# Mutations in a minibinder against an alphaproteobacterial ester cyclase

A tryptophan lies among aliphatic side chains on the strands of the target, an ester cyclase from Alphaproteobacteria. Charged and polar residues border this patch, and a short helical segment adds further hydrophobic surface. A 79-residue minibinder covers the site with two helices. All structures and binding outcomes here are computed, and none comes from an experiment.

Target sequence: MSVESNRALALAYFPAFRDRDEEWWEVHIAPEFVRHDAGLDFPVVGPAGTRKLASVLHGGFSNIQYQIVQVVAEGDRVLVHLRQVATHSGEYGGTPATGTRTDIEVMDLFRIEGDKLVEHWALMDNLNLLKQIGAVKE

Starting binder sequence: MTAKEKEEKLREYAKKLLEKELDIIKEIKSLVRNSNFSPKTIEEIFEILKDFQQKIIKFMKKAKLDKKLIKRWKKNAKF

Co-folded model of the target and the binder:
Amino acid sequence: MSVESNRALALAYFPAFRDRDEEWWEVHIAPEFVRHDAGLDFPVVGPAGTRKLASVLHGGFSNIQYQIVQVVAEGDRVLVHLRQVATHSGEYGGTPATGTRTDIEVMDLFRIEGDKLVEHWALMDNLNLLKQIGAVKE
Amino acid sequence: MTAKEKEEKLREYAKKLLEKELDIIKEIKSLVRNSNFSPKTIEEIFEILKDFQQKIIKFMKKAKLDKKLIKRWKKNAKF
């Protein structure tokens, strides 16, 4: 697969996740896909793991928007630097909804084989998220 | 549970979270160094990571989190 197609695949992950596009996940998330994410206490493996993660995040947050800052792609790896903006509209991590607008920096590194995402390292500004929803005091 | 006990548990949670986050940053840096990325691409990725890490270090200091953990984050951010 070309660097251009790998770049496009990685970028398509974000609207697919925002919209809970299960058909896209079944096609483009490998069964052996693993997401490495320090903020989660459960494994995220394959399309089923992605569905579970989406259920958790959409349960706590609404109006999710992804604002791409920059993309670095070479070979089978794509780094996406972005901001995740949302509304804290449901219970998340034991913290009741606050209605607060959240806005955190995210960096996602994807590894791609063929037309599928096979590995994902998610760096999220989790401390800032916890402060924004009032779970942690400044 | 007292307010003091709740705060201590939240601080321990934040410490564990940031330890795991640093491990992921280390893994990304290793993957980038071991790739066939151009020197320009490697430099660009490391600058993005450095800026991210510095913002988190600032928040860790404001929250008065573990000083040894902050030192580990600072050391990694230089590299």

Each mutant is compared with the parent sequence, meaning the best design up to that point.

## 1. F37W

The model says F37W strengthens the interface with the target. In the loop between the binder's helices, F37 rests against target E74 and R77. Tryptophan keeps this packing and adds a hydrogen bond to the E74 backbone, while binder K62 reaches target E138. The larger ring and its NH donor may suit this polar edge. The mutant becomes the parent sequence.

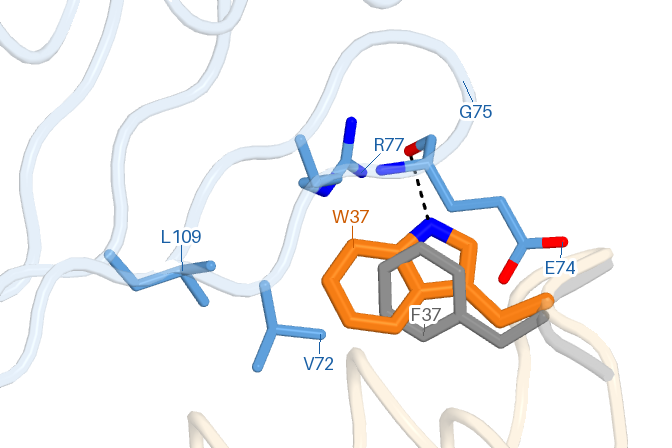
F37W beside target E74 and R77, with the old side chain gray, the new one orange and target residues blue. Here and below, any dashes link polar atoms that lie close in one sampled model; only those that persist from model to model count as bonds in the text.

## 2. I24V

With I24V, the binder is predicted to hold the target less firmly. I24, in the first helix, spans target D37, A38, W121 and L123, whereas valine reaches only L123. Removing a single methyl group probably leaves this space underfilled, so I24 stays.

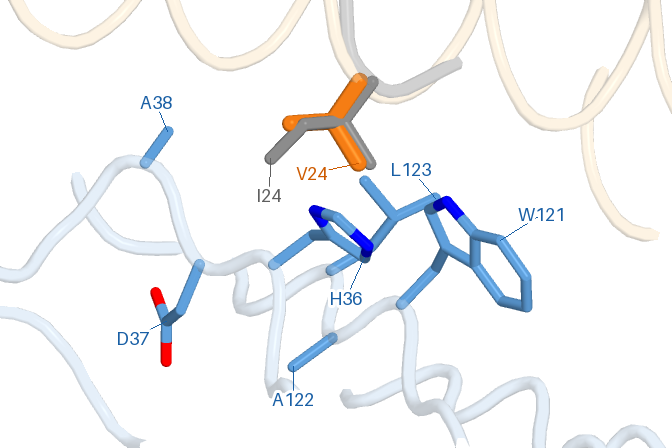
I24V with target D37, A38, W121 and L123.

## 3. E44D

The E44D variant is expected to bind much worse. From the second helix, E44 hydrogen bonds to target Q70 and lies against V72. Aspartate has the same charge but no stable contact, which suggests that reach matters here. Binder K20 and E21 also lose hydrogen bonds to the target backbone. E44 is retained.

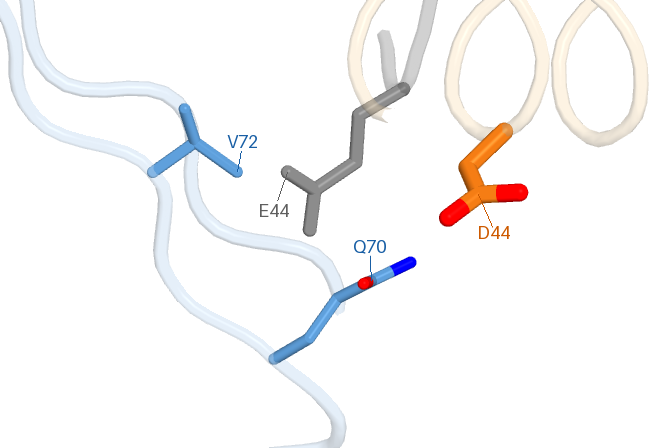
E44D near target Q70 and V72.

## 4. S38Y

There is reason to expect that S38Y makes binding much weaker. The backbone of loop residue S38 hydrogen bonds to target E74, but tyrosine makes no lasting contact, and the backbone bonds of binder K20 and E21 to the target disappear too. Serine may support the loop shape that presents its backbone to E74. The mutation is discarded.

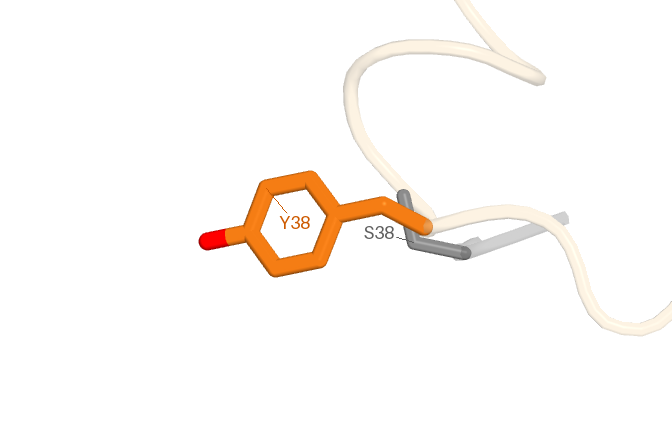
S38Y, with the old binder overlaid on the new pose and no target residue near enough to draw.

## 5. L31F

The model says L31F leaves the interface about as strong as before. L31, in the first helix, contacts target W121. The pose shifts with phenylalanine, which instead meets V72, E74, R77, L79 and L109. Binder E27 gains a salt bridge to target R77, while K20 and E21 lose hydrogen bonds to the target backbone. Gains and losses appear to cancel, and the parent sequence stands.

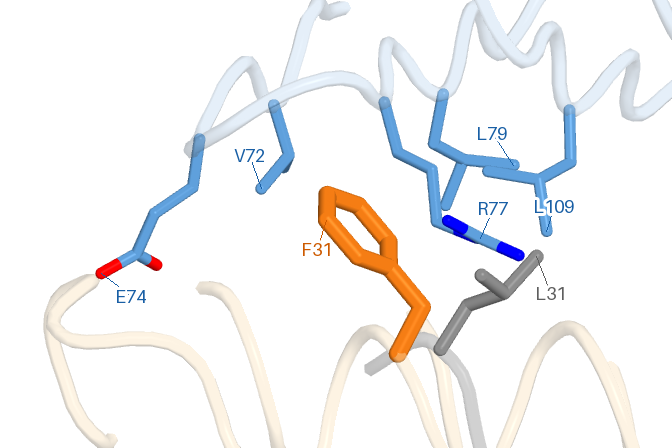
L31F near target V72, E74, R77, L79 and L109, with the old binder overlaid on the new pose.

## 6. I48V+I56T

With I48V+I56T, both in the second helix, the modelled binder holds the target far less firmly. I48 covers target Q70, H81 and M107, and valine loses Q70. I56 only grazes target D125, and threonine makes no consistent contact. Binder F52 also leaves target E105. Both mutations reduce hydrophobic bulk, but this mutant cannot separate their effects. Neither is kept.

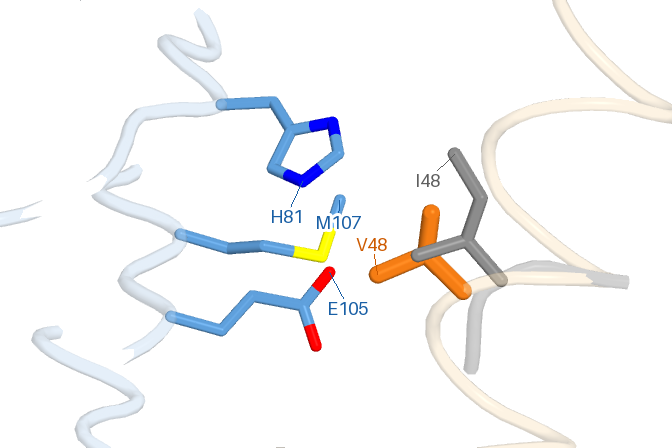
I48V from the double mutant near target H81, E105 and M107, with the old binder overlaid on the new pose.

## 7. L31M

The L31M variant is predicted to bind about equally well. Methionine preserves leucine's contact with target W121 and extends to R77 and L109, while binder K62 loses target E138. As with phenylalanine, a broader footprint brings no clear gain, so the position seems tolerant of different hydrophobic shapes. L31 remains.

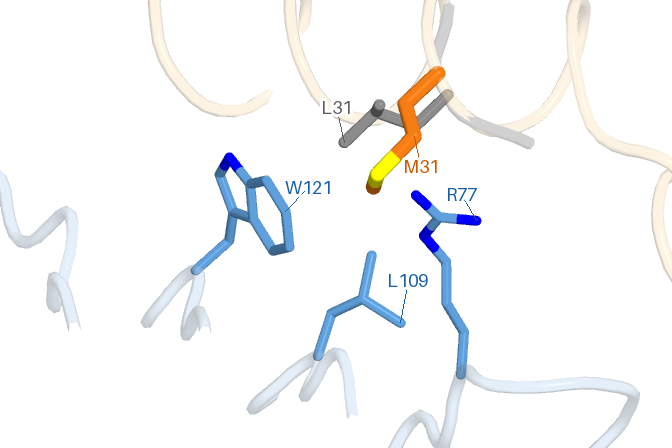
L31M with target R77, L109 and W121.

## 8. I48F

There is reason to expect that I48F makes binding weaker. The ring keeps target H81 and M107 but exchanges Q70 for E105. Nearby, binder F52 loses E105 and I45 loses target V72, so the aromatic group may displace its neighbours from their packing. The parent sequence is unchanged.

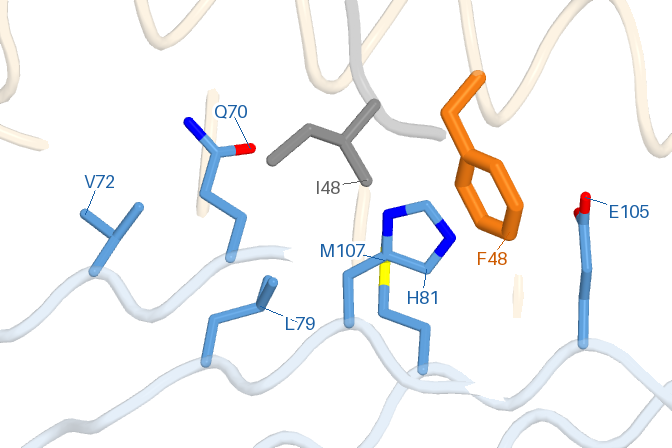
I48F among target Q70, H81, E105 and M107.

## 9. L65F

The model says L65F strengthens the interface. L65, in the loop after the second helix, only brushes target L127. Phenylalanine settles against both L127 and V136, and binder F59 gains target E138. The larger side chain probably covers hydrophobic surface that leucine leaves exposed. L65F joins F37W in the parent sequence.

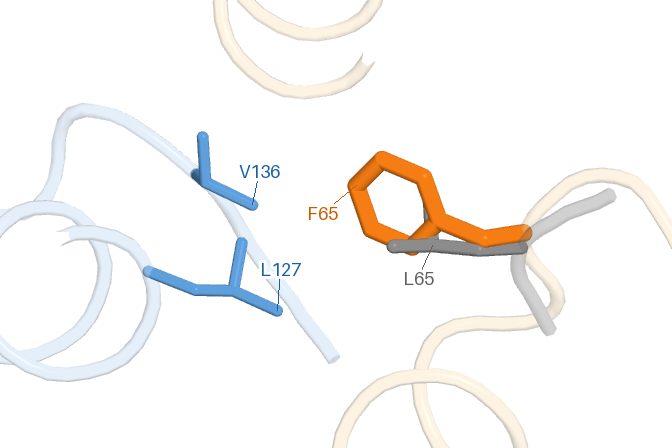
L65F beside target L127 and V136.

## 10. S38A

With S38A, the binder is predicted to hold the target far less firmly. The backbone hydrogen bond to target E74 is lost, as are the distant contacts of binder A63 with target E138 and F65 with V136. Since alanine is small, bulk alone cannot explain both results at position 38. The serine hydroxyl may help organize the loop, and S38 stays.

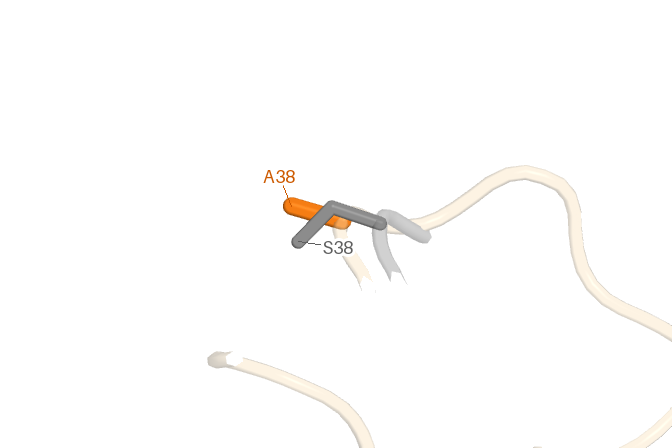
S38A, with the old binder overlaid on the new pose and no target residue within drawing range.

## 11. I48V

The I48V variant is expected to bind worse. Valine again keeps target H81 and M107 but loses Q70, this time with no other contact changes, suggesting that it is too short. The penalty is smaller than for I48V+I56T, which hints at a cost from I56T, although the parent sequences differ. I48V is not adopted.

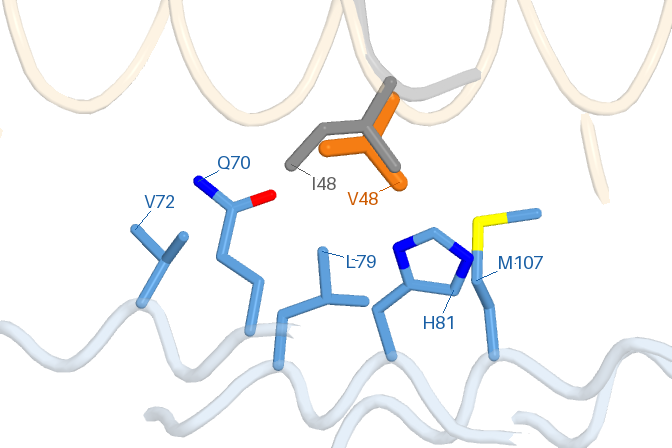
I48V near target Q70, H81 and M107.

## 12. E21R

There is reason to expect that E21R makes binding much weaker. Like glutamate, arginine at this first-helix position contacts target L123 and hydrogen bonds to the M124 backbone, so the local contacts do not explain the result. Farther away, binder F59 and A63 lose target E138, and F65 loses V136. The reversed charge or greater length may disturb how the binder sits. E21 is retained.

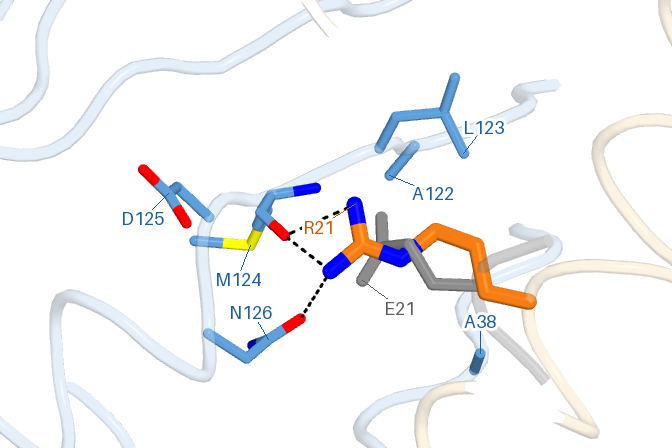
E21R beside target L123, M124 and N126.

## 13. E27I

The model says E27I greatly weakens the interface. E27, in the first helix, both lies against target W121 and hydrogen bonds to it, whereas isoleucine provides only the packing. Binder I24 also loses target L123, and F59 loses E138. A branched, nonpolar side chain may be poorly suited to this spot, and the mutation is dropped.

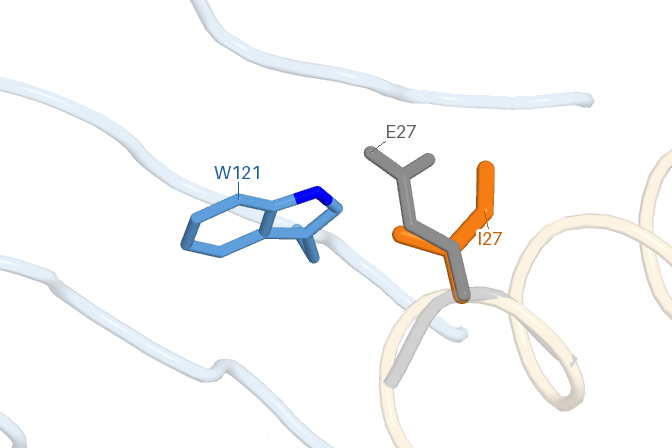
E27I next to target W121.

## 14. K62F

With K62F, the binder is predicted to hold the target much less firmly. K62, late in the second helix, forms a salt bridge with E138, the last residue of the target sequence. Phenylalanine scarcely reaches E138, and binder F59 and A63 lose it as well. An uncharged ring is probably a poor partner for this charged region. K62 stays.

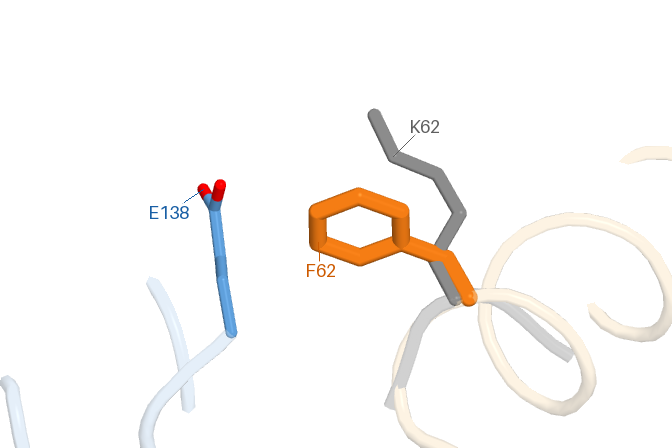
K62F near target E138.

## 15. E27D

The E27D variant is expected to bind about equally well. Aspartate loses the hydrogen bond to target W121 and makes only marginal contact with it. That bond therefore seems dispensable, and the E27I penalty more likely reflects the loss of charge or the branched shape. The parent sequence keeps E27.

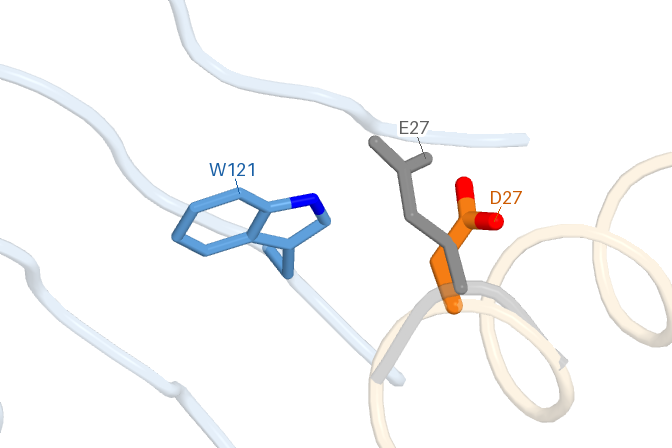
E27D next to target W121.

## 16. I48L+F59T

There is reason to expect that I48L+F59T makes binding stronger. Leucine retains target Q70 and M107 while giving up H81. In the second helix, threonine keeps the contacts of F59 with target L127 and K131 but releases E138. Binder M60 gains L127, and A63 loses E138. The helix may seat better with these shapes, although neither mutation is tested alone and neither can be credited. Both enter the parent sequence.

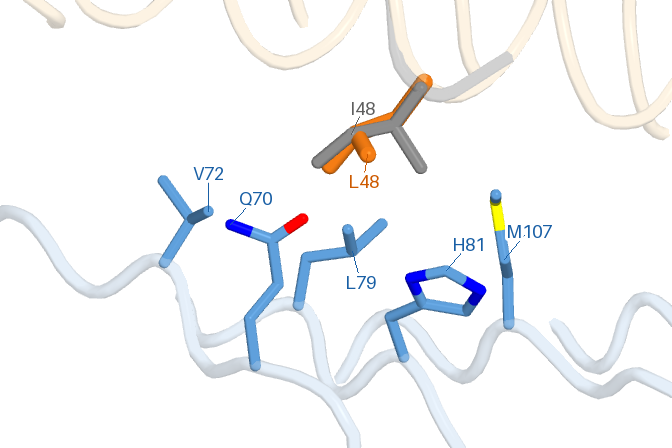
I48L from the double mutant, with target Q70, H81 and M107.

## 17. E27D+F65M

The model says E27D+F65M leaves the strength of the interface essentially intact. Aspartate again largely withdraws from target W121, and methionine keeps L127 but loses V136. Binder E21 gains packing with target L123, and S38 and T41 add contacts with E74. These gains may offset the losses, and the V136 contact does not appear essential. Neither mutation is carried forward.

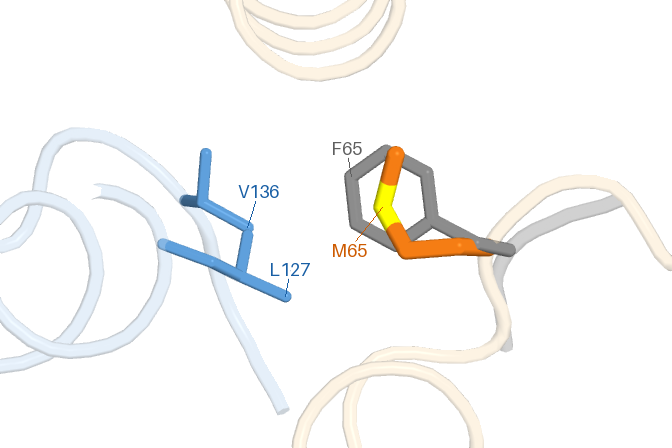
F65M from the double mutant, near target L127 and V136.

## 18. W37L+K62E

With W37L+K62E, the modelled binder holds the target about as firmly. Leucine still lies against target E74 and R77 but cannot make tryptophan's hydrogen bond. Glutamate leaves target E138 for a salt bridge with K131, suggesting that either charge can find a partner from position 62. The two mutations may compensate for each other, or both may be nearly neutral. The parent sequence stands.

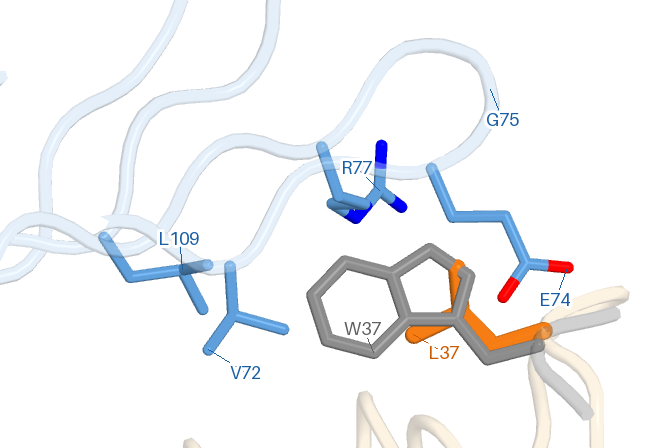
W37L from the double mutant, beside target E74 and R77.

## The best design and what the target favors

The best design is the parent sequence from mutant 16, carrying F37W+I48L+F59T+L65F. It is predicted to bind far better than the starting design, with a confidently modelled interface.

Final binder sequence: MTAKEKEEKLREYAKKLLEKELDIIKEIKSLVRNSNWSPKTIEEIFELLKDFQQKIIKTMKKAKFDKKLIKRWKKNAKF

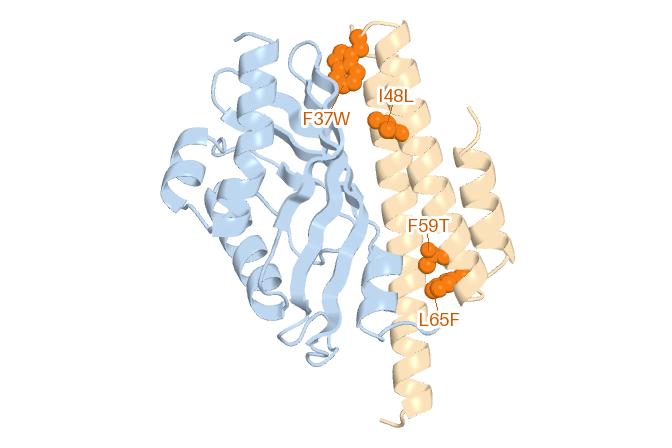
The final complex, with the target pale blue, the binder pale orange and side chains that differ from the start as orange spheres.

The predictions favor a closely fitted hydrophobic core over target M107, L109, W121 and L123. Binder I24, I28, L31, L48 and F52 supply it, although I28 and F52 are never varied. Position 24 prefers isoleucine to valine, and position 31 accepts leucine, methionine or phenylalanine. Position 48 suits a medium aliphatic side chain that reaches target Q70, with valine and phenylalanine both disfavored. Toward target L127 and V136, the models favor a large hydrophobic residue at binder position 65.

Around this core, the predictions favor binder E21 by target M124 and N126, an acidic residue at position 27 by W121, and the full length of E44 to reach Q70. At target E74, they favor serine at binder position 38 and tryptophan over phenylalanine at 37. Position 62 appears to need a charged side chain that can pair with target E138 or K131. The single changes with the largest predicted penalties all lie among the polar positions: replacing S38, shortening E44, reversing the charge of E21, or making position 27 or 62 hydrophobic.